Q: The target is an ATP-binding cassette domain-containing protein from Gammaproteobacteria, possibly a single domain of it: MVQPSDNVEFGPKPGPEPLFQLTGQDLGYGSQAVLKQLHLSIHAGEKVALLGPSGSGKSTLLRKLYHQQRHRCALLPQQLGLVEVLSVFHNIYMGRLSQRSALYNLFNLISPRPEPVTQIRSLAESLGIESLLWRSVDSLSGGQQQRTALGRALYQNCQLFIGDEPVSSVDPFRAESMLSLINQQHQTVVVALHDREQALSHFDRIIGLSRGRIVLDQPCSELEPQQLAAIYRS

The starting binder is a 116-residue nanobody: EVQLVESGGGQVETGGSLRLSCQASGSISSIKKMAWFRQRPGKEREFVATINIASGYTTYGSSVKGRFTISRDNAKSTVYLQMNSLKPEDTAVYYCYALSLDSRSWGQGTQVTVSS

Backbone model:
């Protein structure tokens, strides 16, 4: 096999200034996971998967990154934060509360306007939850709730997306389409995953965490198979 | 193991079109991404396009976006690169690439020459 250059990178070259940066900080306190001396830069256009076992510090890292760009970044957190008594429509609509007037938001709570209804129905259709649009979230399965929360994040229409295991409660076929939607709608994406196959299938750069440390940070084109398996050994 | 065979290269005039093919064989069910890279004379290998096999999601290098299209035929285990509006700077050896959980595979390359 010809391997003249294993150092090629997928995707266009990143820009000169990072959107997200950590420069050797130790993060954490008390009994929380400690992130130790992390060096990390993520630039516009990157599709990054964050891998690692439970307790490795993934959620802490994602939260720190989110706070660097919170005004321009959609977040799908591990705790979905849905308002369970409200409908799928109203939960997704909440993704744009800060983009609209208080009167318009109140009006849409009581009598949804045609424009948001059309937009959110189309989004719900792409997530396979259109038939549930007017159902209260408390009547939904965990996977349907997760798709609703993703819909809320997608409705924000941001350039940046951070997600903490955004497809963990859905079947594998649906998970593939959701990851594809995330990558299509956002310029820059950072997502924590457990599934190595999903990471390779949908992302161009893999960052592995173990015990609060970055143990791997490689473009997919430079990965050796043993490196992925090693993230989870211990 | 995955073996990749490119075809469809050749000589074409500026503004013309070519369609490259890359047929995968072996352990093809394990492939997660396929991509095209190219190596221009005197330059390092550079990214052209990629496709995620399950989802069909595609990404393109900035110099080829809008002119090249990557696609797949999963029934034939084949990935295509449709190259339109070709320019002399597109002259290169084009390589097919496959990424799986266990391995990375490169094809042997196919020459594309765009004449003035």
């Amino acid at each position: 096999m010809v391997q003249p250059s294993d150092n090629v990178e997928f995707g266009p070259k990143p820009g000169p200034e990072p959107l997200f940066q950590l420069t050797g900080q130790d993060l954490g306190y008390g009994s929380q996971a400690v992130l130790k001396q992390l060096h990390l830069s993520i630039h516009a256009g990157e599709k990054v998967a964050l891998l690692g076992p439970s307790g490795s510090g993934k959620s802490t890292l994602l939260r720190k990154l989110y706070h660097q760009q919170r005004h321009r970044c959609a977040l799908l957190p591990q705790q979905l934060g849905l308002v369970e008594v409200l409908s799928v429509f109203h939960n997704i609509y909440m993704g744009r509360l800060s983009q609209r007037s208080a009167l318009y938001n109140l009006f849409n709570l009581i009598s949804p306007r045609p424009e948001p209804v059309t937009q959110i129905r189309s989004l719900a259709e792409s997530l396979g939850i259109e038939s549930l649009l007017w159902r209260s979230v408390d009547s939904l399965s965990g996977g349907q709730q997760q798709r609703t929360a993703l819909g809320r994040a997608l409705y924000q229409n941001c350039q940046l997306f951070i997600g903490d295991e955004p497809v963990s409660s859905v079947d594998p076929f649906r998970a593939e389409s959701m990851l594809s939607l995330i990558n299509q709608q956002h310029q820059t994406v950072v997502v924590a995953l457990h599934d190595r196959e999903q990471a390779l299938s949908h992302f161009d750069r893999i960052i592995g965490l173990s015990r609060g440390r970055i143990v791997l940070d490689q473009p997919c084109s430079e990965l050796e198979p043993q490196q992925l398996a090693a993230i989870y050994r211990s | 193991e995955v073996q990749l065979v490119e075809s469809g290269g050749g000589q074409v005039e500026t503004g013309g079109s070519l369609r490259l093919s890359c047929q995968a064989s072996g352990s093809i069910s394990s492939i997660k991404k396929m991509a095209w890279f190219r190596q221009r004379p005197g330059k390092e290998r550079e990214f052209v396009a990629t496709i995620n096999i399950a989802s069909g999601y595609t990404t393109y290098g900035s110099s080829v976006k809008g002119r090249f299209t990557i696609s797949r035929d999963n029934a034939k285990s084949t990935v295509y690169l449709q190259m339109n509006s070709l320019k002399p700077e597109d002259t290169a050896v084009y390589y097919c690439y496959a990424l799986s959980l266990d391995s990375r595979s490169w094809g042997q390359g196919t020459q594309v020459t765009v004449s003035s």

Where is the site?

A: It takes in a target loop from V8 to P12, helical residues between E176 and Q184, and stretches of helix and loop at R196 to D204 and C220 to L228. Numbering runs sequentially along each chain, with no antibody scheme. However plausible, the structures and binding effects here are predictions, not measurements. Each trial is compared with the incumbent, the best design so far.

Q: What does the mutation Y57R do to the nanobody's binding?

A: Predicted binding weakens, so the starting design remains the incumbent. This CDR2 position trades an aromatic ring for a flexible, positively charged side chain. Neither version can be placed reliably on the target, so contacts cannot explain the result.

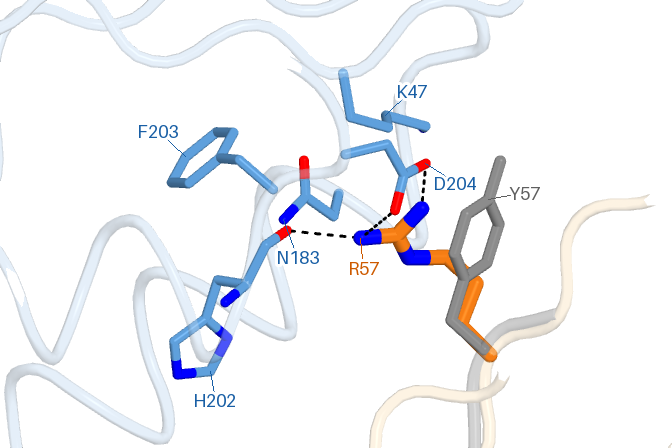
Y57R, with the old binder laid onto the new pose, showing the old side chain in gray, the new one in orange, and target K47, N183 and H202 to D204 in blue. Only one of the repeated predictions is pictured each time, with dashes for its possible hydrogen bonds; the text follows the consensus of the predictions, so the two can differ.

Q: Does K33Y help, hurt or make no difference?

A: It hurts in the prediction and is dropped. A charged lysine in CDR1 becomes a bulky, neutral tyrosine, but with no dependable pose before or after, the cause is unclear.

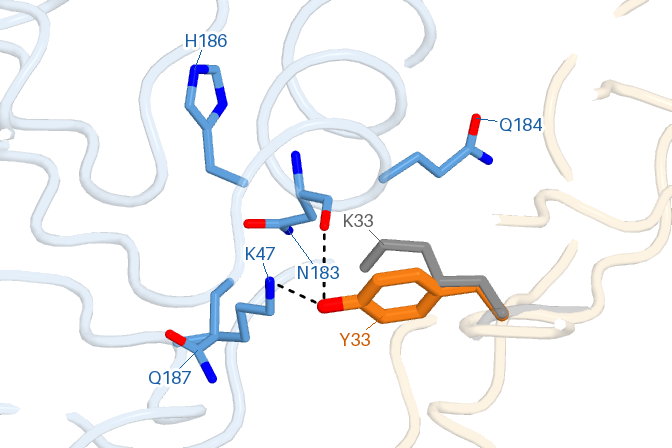
K33Y, with the old binder laid onto the new pose, and target K47, N183, Q184, H186 and Q187.

Q: Would S103G compromise the binder's hold?

A: Unlikely; the hold is predicted to tighten, and this variant becomes the incumbent. The binder now has a credible pose, in which G103 of CDR3 only grazes target P225. So light a contact hardly explains the gain. Glycine may let the loop bend more favorably, or simply leave more room.

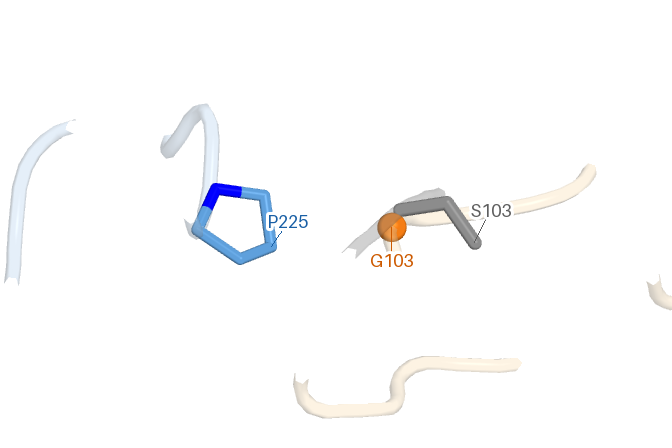
S103G with target P225.

Q: With G103 in place, should Y57R keep, gain or lose binding?

A: It is expected to lose binding, so tyrosine stays. In the incumbent, Y57 rests against target N183 and Q184 and hydrogen-bonds to the backbone of N183. With arginine the pose becomes uncertain, which suggests that the ring helps seat CDR2 on this helix.

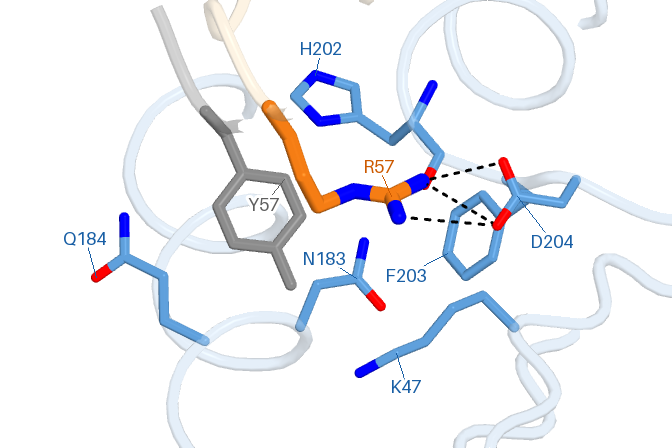
Y57R with target K47, N183, Q184 and H202 to D204.

Q: Is binding worse or better with S55M?

A: Far better, as modelled, and M55 joins G103 in the incumbent. Serine at this CDR2 position hydrogen-bonds to target S180, whereas methionine lies along target E176, S177 and S180. A long, flexible, nonpolar side chain can cover the carbon atoms of even a polar helix, plausibly outweighing the lost bond.

Other changes may contribute. Binder K32 now meets target L200, and binder Y57 gains hydrogen bonds to target N183 and H202. Meanwhile, binder K33 loses its bond to the target L200 backbone, binder N52 its bond to target E176, and binder T50 its contact with target F10.

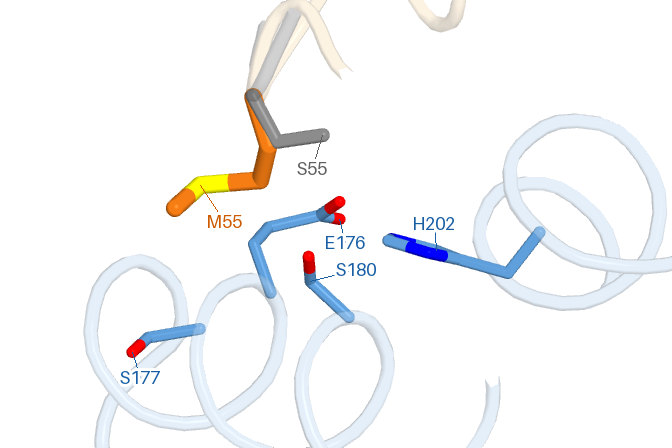
S55M with target E176, S177, S180 and H202.

Q: What consequence does Y97Q have for binding?

A: Computed binding becomes weaker, and the incumbent stands. Y97, at the base of CDR3, sits against target F10 and S221 and hydrogen-bonds to the S221 backbone. Glutamine makes no lasting contact, and the binder shifts. Its K33 and A35 leave target F10, and its K32 leaves target L200.

New contacts do not make up the difference: binder F37 touches target S221, while binder K33 and Y57 bond to the target's L200 backbone and K47, respectively. A polar amide is probably a poor partner for the F10 ring.

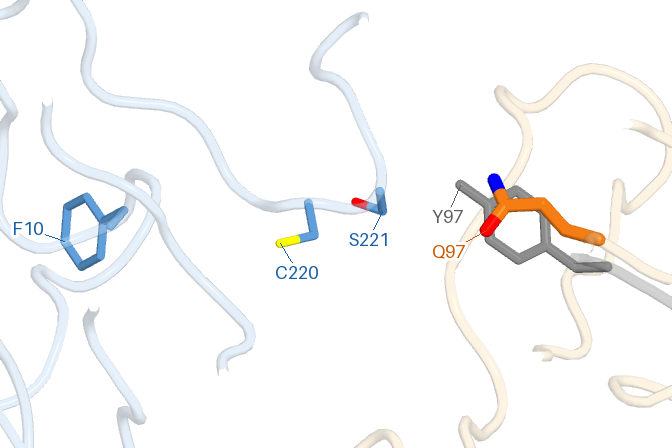
Y97Q with target F10, C220 and S221.

Q: How does Y57R rate alongside M55: helpful, harmful or neutral?

A: Very harmful, by prediction, and it is not kept. Here Y57 lies against target S180 and H202 and hydrogen-bonds to target N183 and H202. The arginine variant has no trustworthy pose. Arginine can donate hydrogen bonds, but it presumably cannot replace a rigid ring tipped with a hydroxyl.

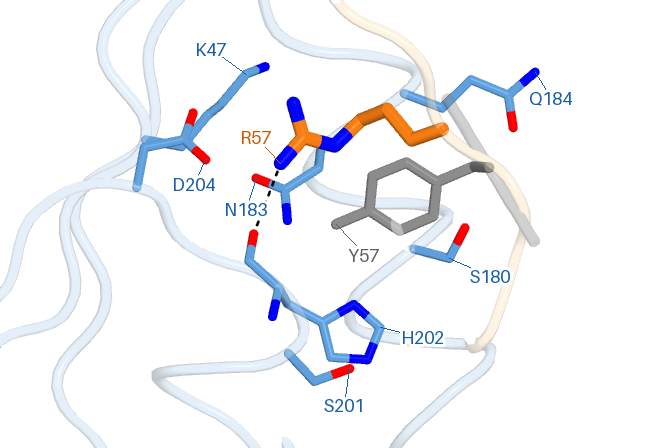
Y57R with target residues including S180, N183, Q184 and H202.

Q: Is N52M likely to loosen the hold on the target?

A: Yes, severely in the prediction, so the incumbent is unchanged. N52 in CDR2 hydrogen-bonds to both the backbone and the side chain of target S201. Methionine has no amide to do that with, and the variant's placement becomes unreliable.

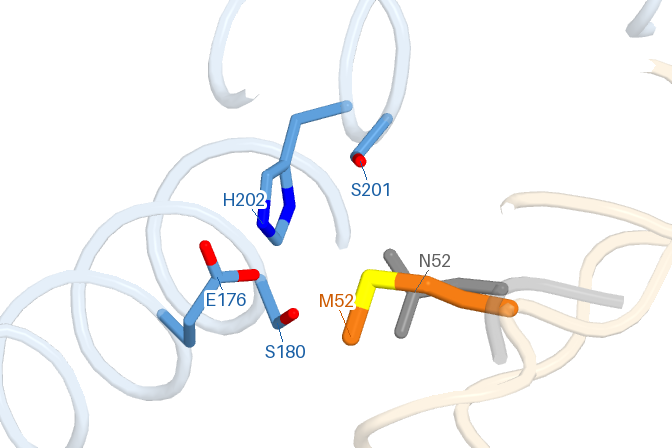
N52M with target E176, S180, S201 and H202.

Q: Is the N52W variant expected to keep, gain or lose binding?

A: It is expected to lose a great deal and is set aside. No clear pose emerges. Tryptophan does have a hydrogen-bond donor, but its large ring system probably cannot fit where asparagine meets target S201.

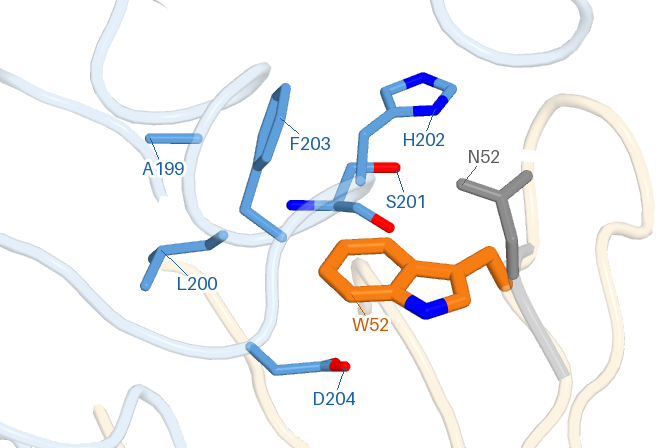
N52W, laid onto the earlier design's pose, with target A199 to D204.

Q: And is binding better or worse with N52Y?

A: Predicted binding is far worse, again without a settled pose, so N52 stays. Tyrosine carries its polar group much farther from the backbone. Methionine, tryptophan and tyrosine are all larger than asparagine and all lack its amide, so these trials cannot separate crowding from the loss of bonds to target S201.

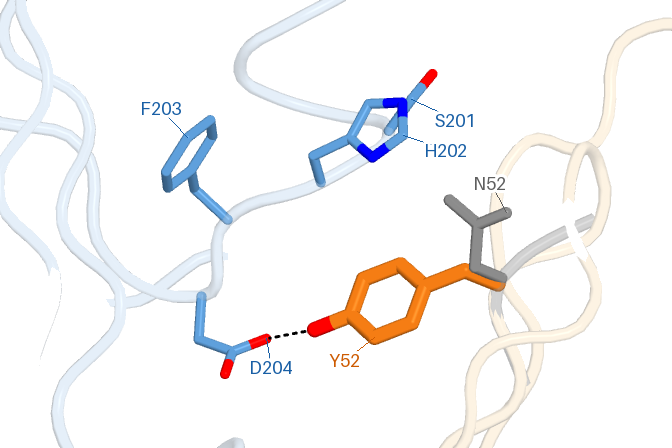
N52Y with target S201 to D204.

Q: What effect does K33Q have?

A: Modelled binding becomes much weaker, and lysine is retained. In the incumbent, K33 lies against target F10 and S201, hydrogen-bonds to the target F203 backbone and forms a salt bridge with target D204. Glutamine leaves the pose in doubt. Being shorter and uncharged, it may be unable to pass along the ring and still engage the polar groups beyond.

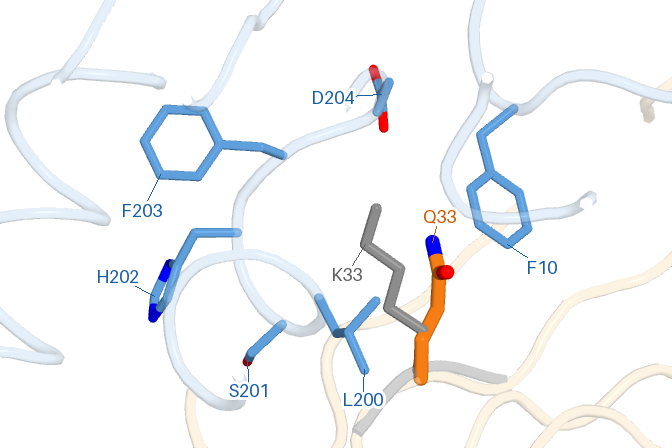
K33Q, laid onto the earlier design's pose, with target F10 and L200 to D204.

Q: Would Y97L compromise the hold?

A: Unlikely; the predicted hold tightens greatly, and L97 is carried forward with M55 and G103. Leucine keeps tyrosine's contacts with target F10 and S221 while giving up the backbone hydrogen bond. Binder F47 gains contact with target P12, binder T50 returns to target F10, and binder K33 regains its bond to the target L200 backbone. The salt bridge from K33 to target D204 disappears, as does the contact of binder R45 with target V8.

Taken with Y97Q, this suggests that nonpolar packing matters most at position 97, and that the smaller leucine lets its neighbors settle around target F10.

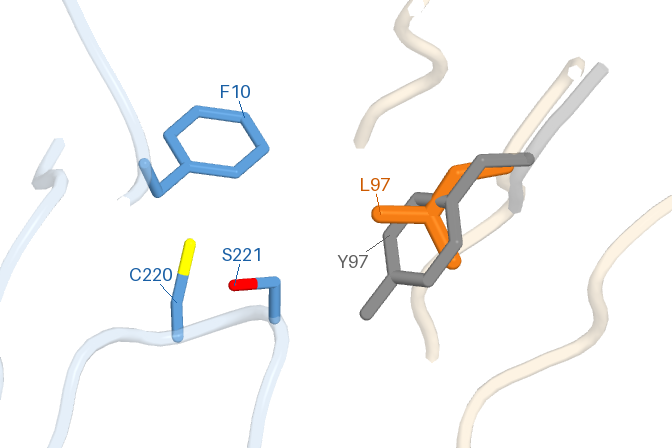
Y97L with target F10, C220 and S221.

Q: On the incumbent carrying L97, does Y57R keep, gain or lose binding?

A: It is predicted to lose heavily and is not adopted. Y57 now rests only on target Q184. Arginine instead touches target K47, hydrogen-bonds to the target H202 backbone and forms a salt bridge with target D204. The binder shifts, and its K33 also pairs with D204, but K33 comes away from target F10 and S201, and binder A35 from F10. The new charge pairs seem a poor exchange for that packing.

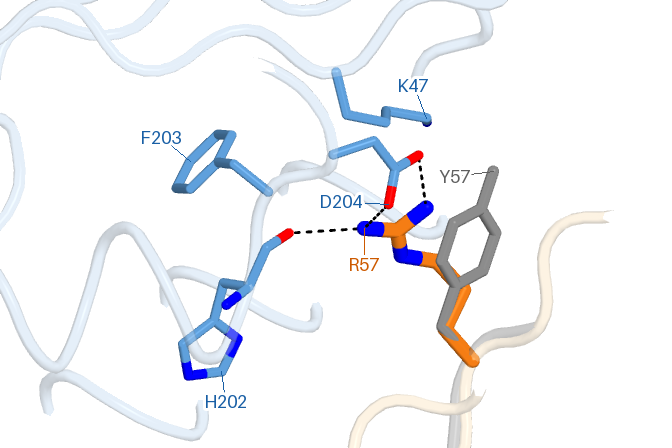
Y57R, with the old binder laid onto the new pose, and target K47 and H202 to D204.

Q: Is binding worse or better with K33T?

A: Far worse, as computed, so the incumbent holds. K33 lies against target F10 and S201 and bonds to the backbone of target L200 and F203, while the short, branched threonine yields no convincing pose. This incumbent has no salt bridge at K33 to lose, so lysine's reach and backbone bonding are a likelier explanation for both K33T and K33Q.

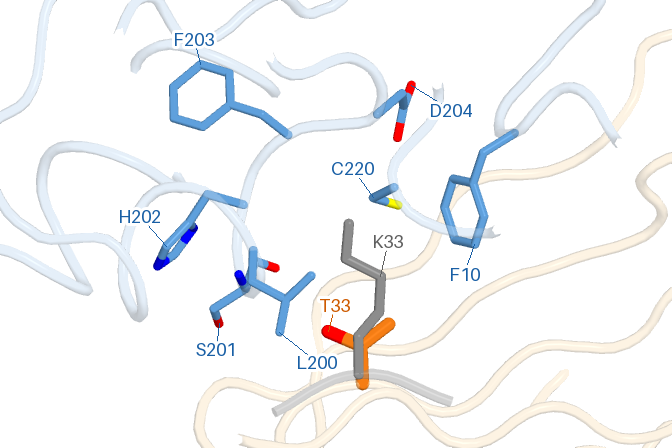
K33T, laid onto the earlier design's pose, with target F10, L200 to D204 and C220.

Q: Which design is best overall?

A: The one carrying S55M, Y97L and S103G, which is predicted to bind far better than the start and has a well-defined modelled interface: EVQLVESGGGQVETGGSLRLSCQASGSISSIKKMAWFRQRPGKEREFVATINIAMGYTTYGSSVKGRFTISRDNAKSTVYLQMNSLKPEDTAVYYCLALSLDGRSWGQGTQVTVSS

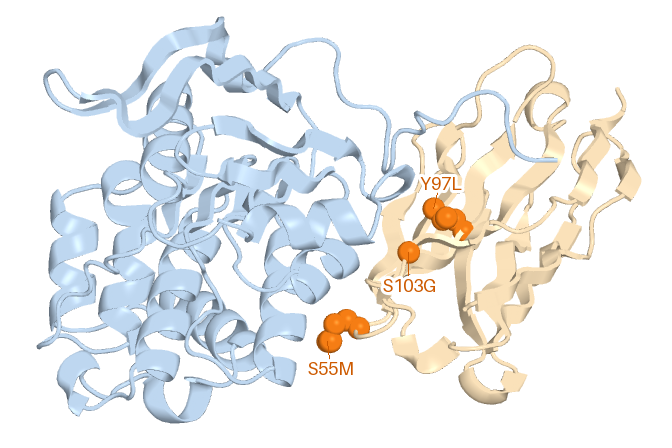
The whole final complex, with the target in pale blue, the binder in pale orange and the side chains that differ from the start as orange spheres.

Q: What does this target want from a binder?

A: The predictions favor close, largely nonpolar packing around target F10, supplied by binder K33, A35, F37, F47, T50, L97 and L99. At position 97, leucine does better than tyrosine, and glutamine worse. They also favor a long lysine at 33 to reach the target backbone, a compact asparagine at 52 for target S201, methionine at 55 and tyrosine at 57 along the target helix from E176 to Q184, and glycine at 103. Binder K32 and R104 form salt bridges with target E197 and E224, respectively, though no trial tests their worth.

The predictions argue against bulky replacements at 52, against glutamine, threonine or tyrosine at 33, and against arginine at 57 in every background tried. Above all, they disfavor new polar contacts that come at the cost of packing around target F10.